# Fitting a minibinder to the sheet of an RHS repeat protein

The surface this binder covers is a run of β-strands and connecting loops on an RHS repeat domain-containing protein from Bacteroidaceae, where aromatic and aliphatic side chains lie among charged ones. The 91-residue minibinder pairs its first strand with a target strand and lays two helices, joined by a loop, across the surface.

Target sequence: TNERLQSYEFALDAVGNVTAEKGFDGAVRRYLRDRGGRVVRETLPSGTEREYGYDACSRVTRVSYPTAGDPDQTYAYGLSGRLVRASRGESTVEFA

Starting binder: NIVTVPKDLKPTPENYKKAKKAVKPVLALIKFTIKLLKSGAPDIKEDIRELKELKEILKFIIKKYPELRKKFKKEINKALKEIDKLIKKYQ

Co-folded model of the target and the binder:
């Protein structure tokens, strides 16, 4: 626009999963997915990219920042499925 | 492959179809973003911003088309409750 962007938009792949989102304010997020439909890479409105790793239960176990160079974040889950550990670089936090 | 919800959404049959097509994508993104926040991802502020935006579009849709609230009642109620809980937790 000339348009003030006056629409919320979603781009979908052939199976109906979101590959891009554009909000009313024009902010764009993009999502790359594996064959199972899980998001493996996200591009934030800032341009920052996040990459995701998963365990066998499809819980997020790793977040990486390939373009920004930030340390990887890793996550561990207990038997109940609750988050029990989070790590970033050399810092680790454990939860009850 | 593009789903569009105009901001000046008049209650016409064409606009109902557009809004209806957006409900599942919105709910799916809410679910994904909630999963990230529960993992403790370091961009909590950015993820909360996304949840607020998804809440805004979801509430906009169901205000304009109350019948969609009924059609997706369980999923919408669960999503809104969880969003409000997480926003409060991280404000």
């Amino acid at each position: 626009t000339n348009e003030r962007l006056q629409s919320y938009e979603f781009a979908l792949d052939a199976v109906g999963n979101v590959t891009a989102e554009k909000g009313f304010d024009g902010a764009v997020r993009r999502y790359l997915r594996d064959r199972g439909g899980r998001v493996v890479r996200e591009t934030l409105p800032s341009g920052t990219e996040r990459e995701y790793g998963y365990d066998a239960c499809s819980r997020v176990t790793r977040v990486s920042y390939p373009t920004a160079g930030d340390p990887d974040q890793t996550y561990a889950y207990g038997l109940s499925g609750r988050l029990v550990r989070a790590s970033r670089g050399e810092s680790t936090v454990e939860f009850a | 492959n593009i789903v569009t919800v105009p901001k000046d959404l008049k209650p016409t049959p064409e606009n109902y179809k557009k809004a209806k097509k957006a409900v599942k994508p919105v709910l799916a993104l809410i679910k994904f973003t909630i999963k990230l926040l529960k993992s403790g991802a370091p961009d909590i502020k950015e993820d909360i911003r996304e949840l607020k935006e998804l809440k805004e579009i979801l509430k906009f849709i169901i205000k304009k088309y109350p019948e969609l609230r009924k059609k997706f009642k369980k999923e919408i109620n669960k999503a809104l409750k969880e969003i409000d809980k997480l926003i409060k937790k991280y404000q």

All structures and binding effects here are computed predictions, not experimental observations. Each round makes one substitution in the current lead, which is replaced only when a variant is predicted to do better.

## Round 1: E53K

What happens when the charge of Glu53, in the binder's second helix, is reversed? The result is a predicted gain. The glutamate sits near the target's Glu21 and Asp25, both also negative, whereas lysine forms a salt bridge with Asp25 and rests against the target's Tyr8. Trading repulsion for attraction probably explains the benefit, which comes despite a lost hydrogen bond from binder Asp43 to target Tyr65. This variant becomes the current lead.

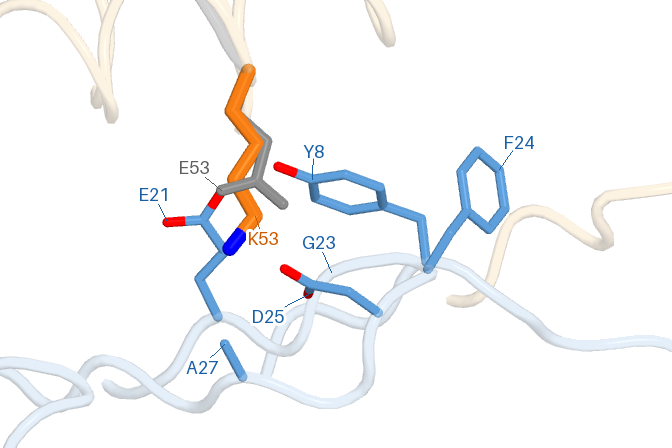
E53K near the target's Tyr8, Glu21 and Asp25, with the old side chain gray, the new one orange and target residues blue. Only one of the repeated predictions is pictured each time, with dashes for its possible hydrogen bonds; the text follows the consensus of the predictions, so the two can differ.

## Round 2: P42W

How does tryptophan fare in place of Pro42, in the loop between the binder's helices? The prediction is essentially unchanged. Proline touches the target's Gln73, while the larger ring lies against Ala86, Ser87 and Arg88, and binder Asp43 regains its hydrogen bond to target Tyr65. The new contacts bring no net advantage, so proline stays.

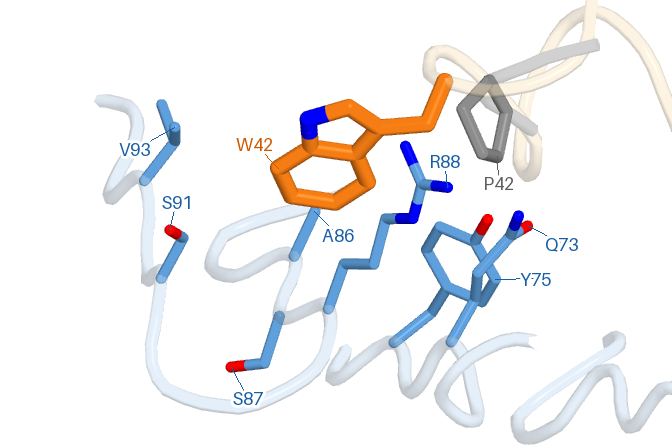
P42W with the target's Gln73, Ala86, Ser87 and Arg88.

## Round 3: A22L

What does enlarging Ala22, in the binder's first helix, to leucine do? It is computed to be neutral. Either residue touches the target's Phe10. With leucine present, the binder's Pro25 and Leu29 lose contact with that ring, while a few contacts appear elsewhere. The added bulk seems only to redistribute the packing, and alanine is kept.

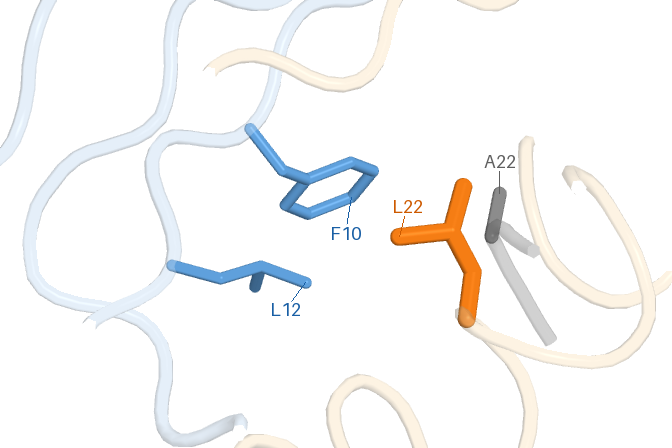
A22L beside the target's Phe10 and Leu12.

## Round 4: S39I

And if Ser39, late in the binder's first helix, becomes isoleucine? The substitution is computed to be favorable. Serine only grazes the target's Val60, Tyr75, Tyr77 and Leu83; isoleucine settles against Val60, Tyr75 and Leu83. A branched, nonpolar side chain plausibly suits this hydrophobic patch better than a small hydroxyl.

Nearby, the backbones of binder Ala41 and Pro42 gain hydrogen bonds to target Tyr75 and Arg50, respectively, while binder Lys35 loses its bond to the backbone of target Ser58. The current lead now carries both E53K and S39I.

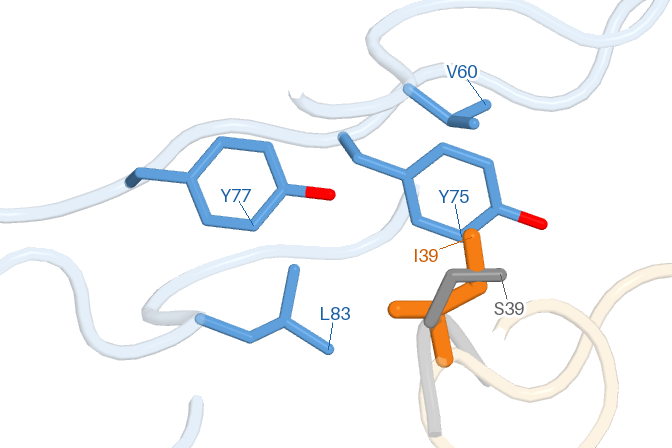
S39I among the target's Val60, Tyr75, Tyr77 and Leu83.

## Round 5: N1Q

Does it matter if the binder's opening residue, Asn1, lengthens to glutamine? The prediction hardly moves. Both form a backbone hydrogen bond with the target's Leu12, and glutamine also leans on that residue. An extra contact at the chain's tip apparently adds little, and Asn1 remains.

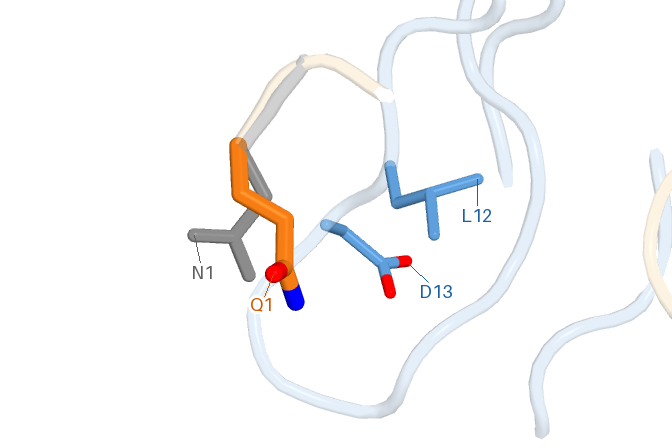
N1Q next to the target's Leu12 and Asp13.

## Round 6: I57L

What follows from swapping Ile57, in the binder's second helix, for its isomer leucine? The two come out level in the prediction. Leucine keeps the contacts with the target's Tyr8 and Phe24 and also reaches Phe10, which binder Ala22 stops touching. Either hydrophobic shape appears acceptable, and the current lead stands.

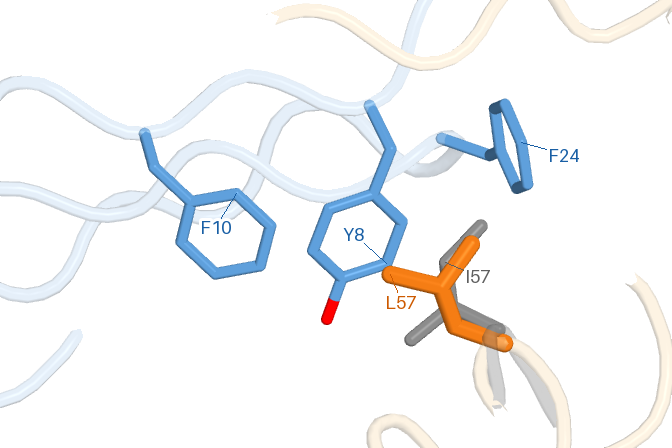
I57L with the target's Tyr8, Phe10 and Phe24.

## Round 7: L29F

How does the interface respond to phenylalanine in place of Leu29, in the binder's first helix? There is a large predicted loss. Leucine nestles among the target's Phe10, Val18, Glu21 and Tyr31, but phenylalanine retains only Val18 and Tyr31. Along the same helix, Ala22 loses target Phe10 and Phe32 loses target Tyr31. The rigid ring probably fits this space poorly and disturbs the seating of the helix. Leucine stays.

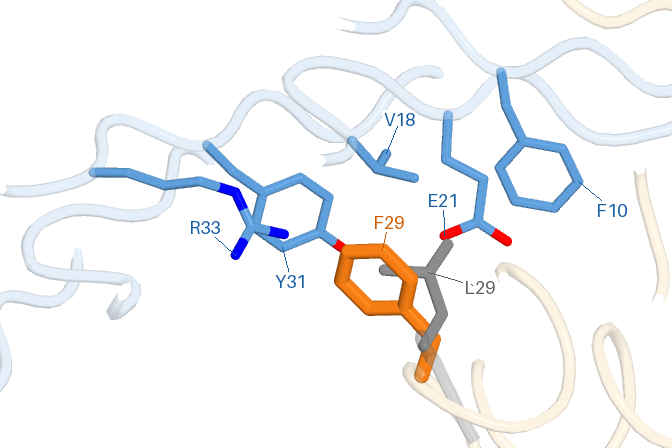
L29F among the target's Phe10, Val18, Glu21 and Tyr31.

## Round 8: I57E

What about a charged glutamate at the binder's Ile57? There is no appreciable predicted change. Glutamate still touches the target's Tyr8 but gives up Phe24, and binder Lys53 comes to rest on Tyr8 as well. Taken with the leucine variant, this suggests that position 57 depends little on hydrophobic packing. The current lead keeps isoleucine.

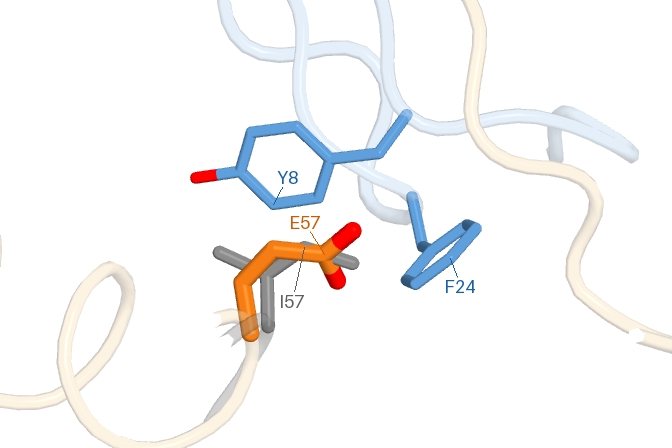
I57E beside the target's Tyr8 and Phe24.

## Round 9: K35M

Suppose Lys35, in the binder's first helix, becomes methionine: what changes? The computed outcome is a tie. In the current lead, lysine only brushes the target's Ser58 and Val60, whereas methionine lies against Val60. Binder Ala41 loses its hydrogen bond to target Tyr75, but that also happens in other neutral variants, so it need not be an offsetting cost. Lysine is retained.

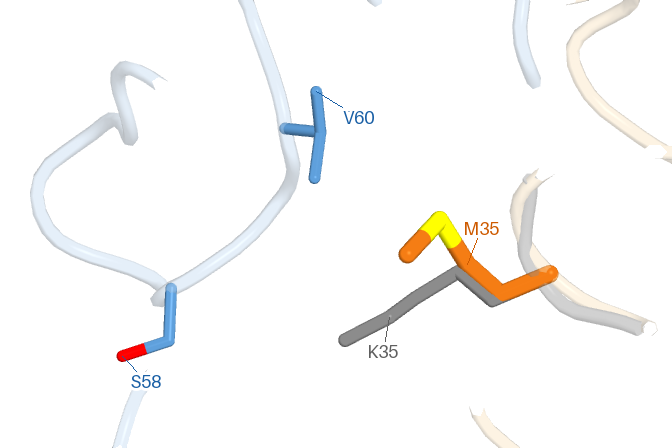
K35M near the target's Ser58 and Val60.

## Round 10: N1S

What is the effect of shortening the binder's Asn1 to serine? Neither a gain nor a loss is predicted. The backbone hydrogen bond to the target's Leu12 persists, as it does with glutamine. Strand pairing uses main-chain atoms, which likely explains this tolerance. Asparagine stays.

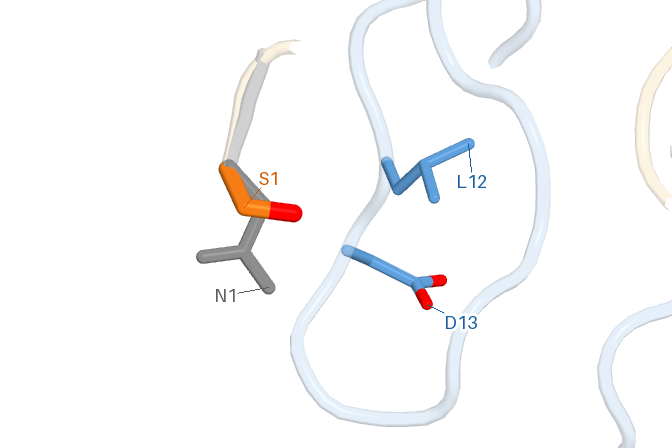
N1S next to the target's Leu12 and Asp13.

## Round 11: G40W

How does tryptophan do at Gly40, in the binder's connecting loop? It draws even in the prediction. Glycine makes only glancing contact with the target's Gln73 and Tyr75, while tryptophan reaches Val93. The backbone hydrogen bonds from binder Ala41 to target Tyr75 and from binder Pro42 to target Arg50 disappear. The loop seems to exchange one set of contacts for another, and glycine is kept.

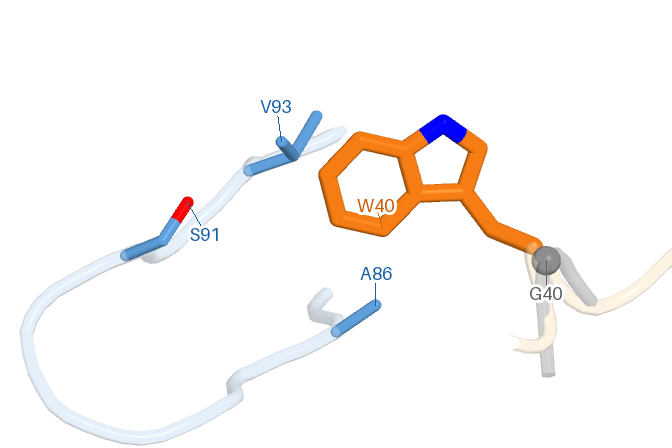
G40W with the target's Ala86, Ser91 and Val93.

## Round 12: V3I

Does changing Val3 to isoleucine, within the binder's strand, make a difference? The computed effect is negligible. Both pair with the backbone of the target's Phe10 and touch Leu12. Both are also β-branched residues well suited to strands, so they probably do the same job. Valine remains.

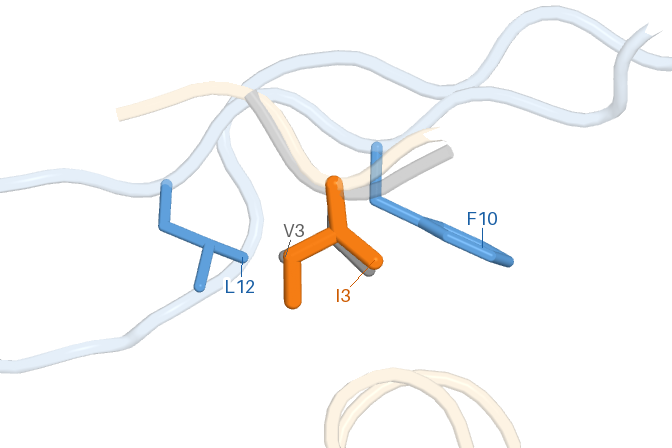
V3I against the target's Phe10 and Leu12.

## Round 13: L29D

What happens with a short, acidic aspartate at the binder's Leu29? This variant comes out behind in the prediction. Of leucine's packing partners on the target, only Val18 remains, and the new carboxylate sits near the target's negative Glu21. Lost packing and charge repulsion probably both contribute. The current lead is unchanged.

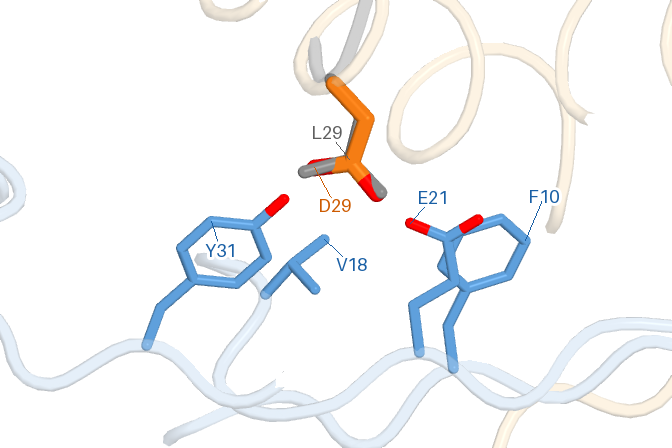
L29D among the target's Phe10, Val18, Glu21 and Tyr31.

## Round 14: I39V

Where does trimming the binder's Ile39 to valine leave us? At about the same place in the prediction. Valine holds on to the target's Tyr75 but no longer reaches Val60 or Leu83, and binder Ala41 and Pro42 lose their backbone hydrogen bonds to the target. The earlier gain over serine may therefore owe more to a nonpolar side chain against Tyr75 than to those other contacts. Isoleucine stays.

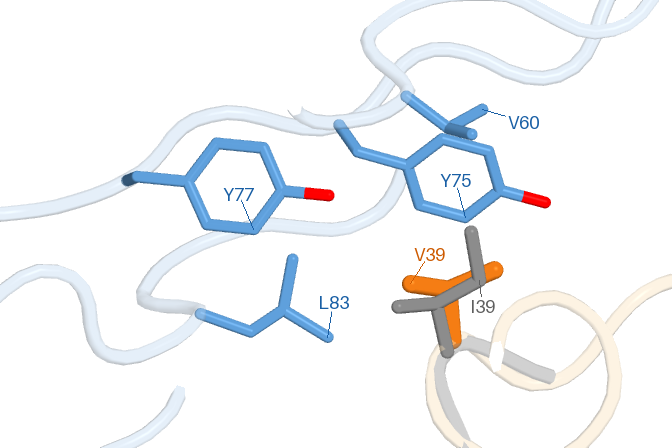
I39V with the target's Val60, Tyr75, Tyr77 and Leu83.

## Round 15: F32W

What comes of replacing Phe32, in the binder's first helix, with tryptophan? The substitution is computed to make little difference. Tryptophan preserves the packing against the target's Tyr31, Val39 and Tyr52, adds Val60 and forms a hydrogen bond to Glu42. Meanwhile, binder Pro42 loses its hold on the target's Arg50 and Arg88 and its hydrogen bond to Tyr65. The site evidently accommodates either ring, and phenylalanine is kept.

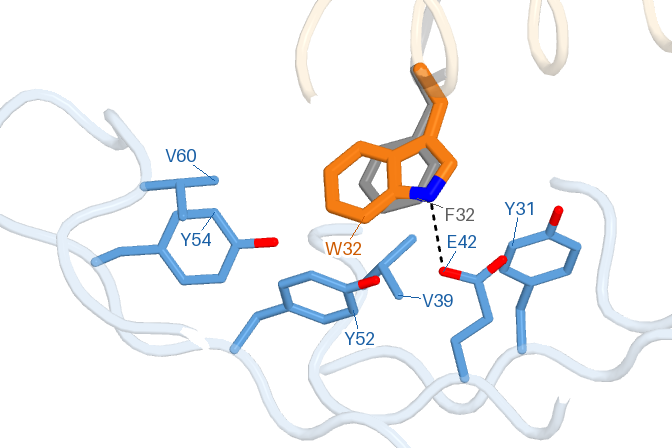
F32W among the target's Tyr31, Val39, Glu42, Tyr52 and Val60.

## Round 16: F60Y

What does a hydroxyl do when added to Phe60, in the binder's second helix, to make tyrosine? The prediction stays flat. Phenylalanine only skims the target's Phe24, and tyrosine makes no lasting contact with the target. This position appears peripheral, and the current lead stands.

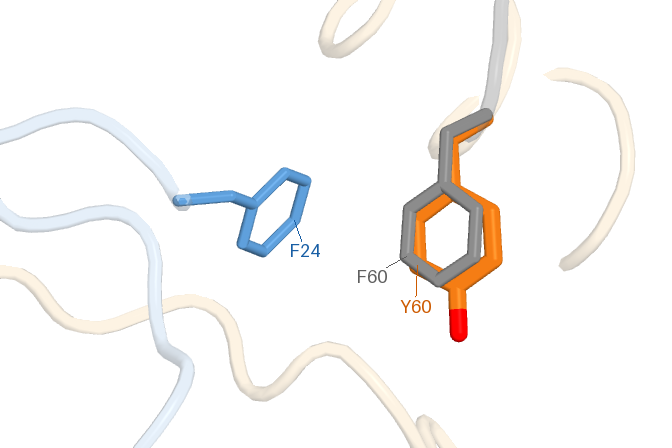
F60Y near the target's Phe24.

## Round 17: L29R

How does a long, positive arginine fare at the binder's Leu29? It is computed to be unfavorable. Arginine forms a salt bridge with the target's Glu21 and a hydrogen bond with Tyr31, but it abandons Phe10 and Val18 and approaches the target's own positive Arg29. As with phenylalanine, binder Ala22 and Phe32 lose contacts too. The polar gains apparently cannot replace leucine's nonpolar fit, so leucine stays.

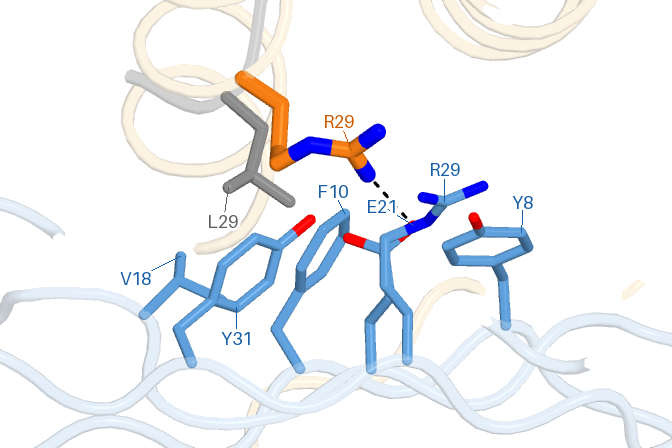
L29R with the target's Phe10, Val18, Glu21, Arg29 and Tyr31.

## What this target wants from a binder

The best design overall carries E53K and S39I. It comes out ahead of the starting binder in the prediction, and its interface is modelled with confidence.

Final binder: NIVTVPKDLKPTPENYKKAKKAVKPVLALIKFTIKLLKIGAPDIKEDIRELKKLKEILKFIIKKYPELRKKFKKEINKALKEIDKLIKKYQ

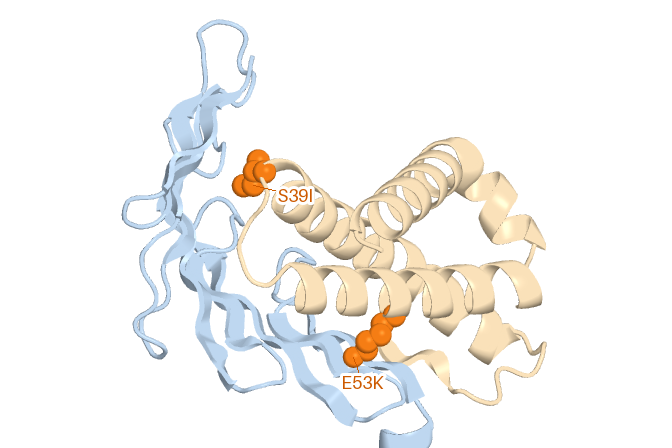
The final complex, with the target pale blue, the binder pale orange and the side chains changed by E53K and S39I as orange spheres.

The predictions favor a binder whose first strand pairs with the backbone of the target's Tyr8, Phe10 and Leu12, and whose first helix presents a nonpolar face. On that helix, position 29 prefers leucine among the residues tried, fitted between the target's Phe10, Val18, Glu21 and Tyr31. Position 32 accepts either phenylalanine or tryptophan over the target's Tyr31, Val39 and Tyr52, and position 39 suits isoleucine or valine against the target's Tyr75.

On the second helix, the predictions favor lysine at position 53, facing the target's Asp25. The binder's Glu46 and Glu50 form salt bridges with the target's Arg29, and its Asp47 with the target's Arg50, although substitutions there remain untested.

The choices to avoid, by these predictions, are phenylalanine or a charged residue at binder position 29, glutamate at 53 and serine at 39. The substitutions tried at binder positions 1, 3, 22, 35, 40, 42, 57 and 60 are tolerated without a predicted gain, so an added contact does not by itself make a better design.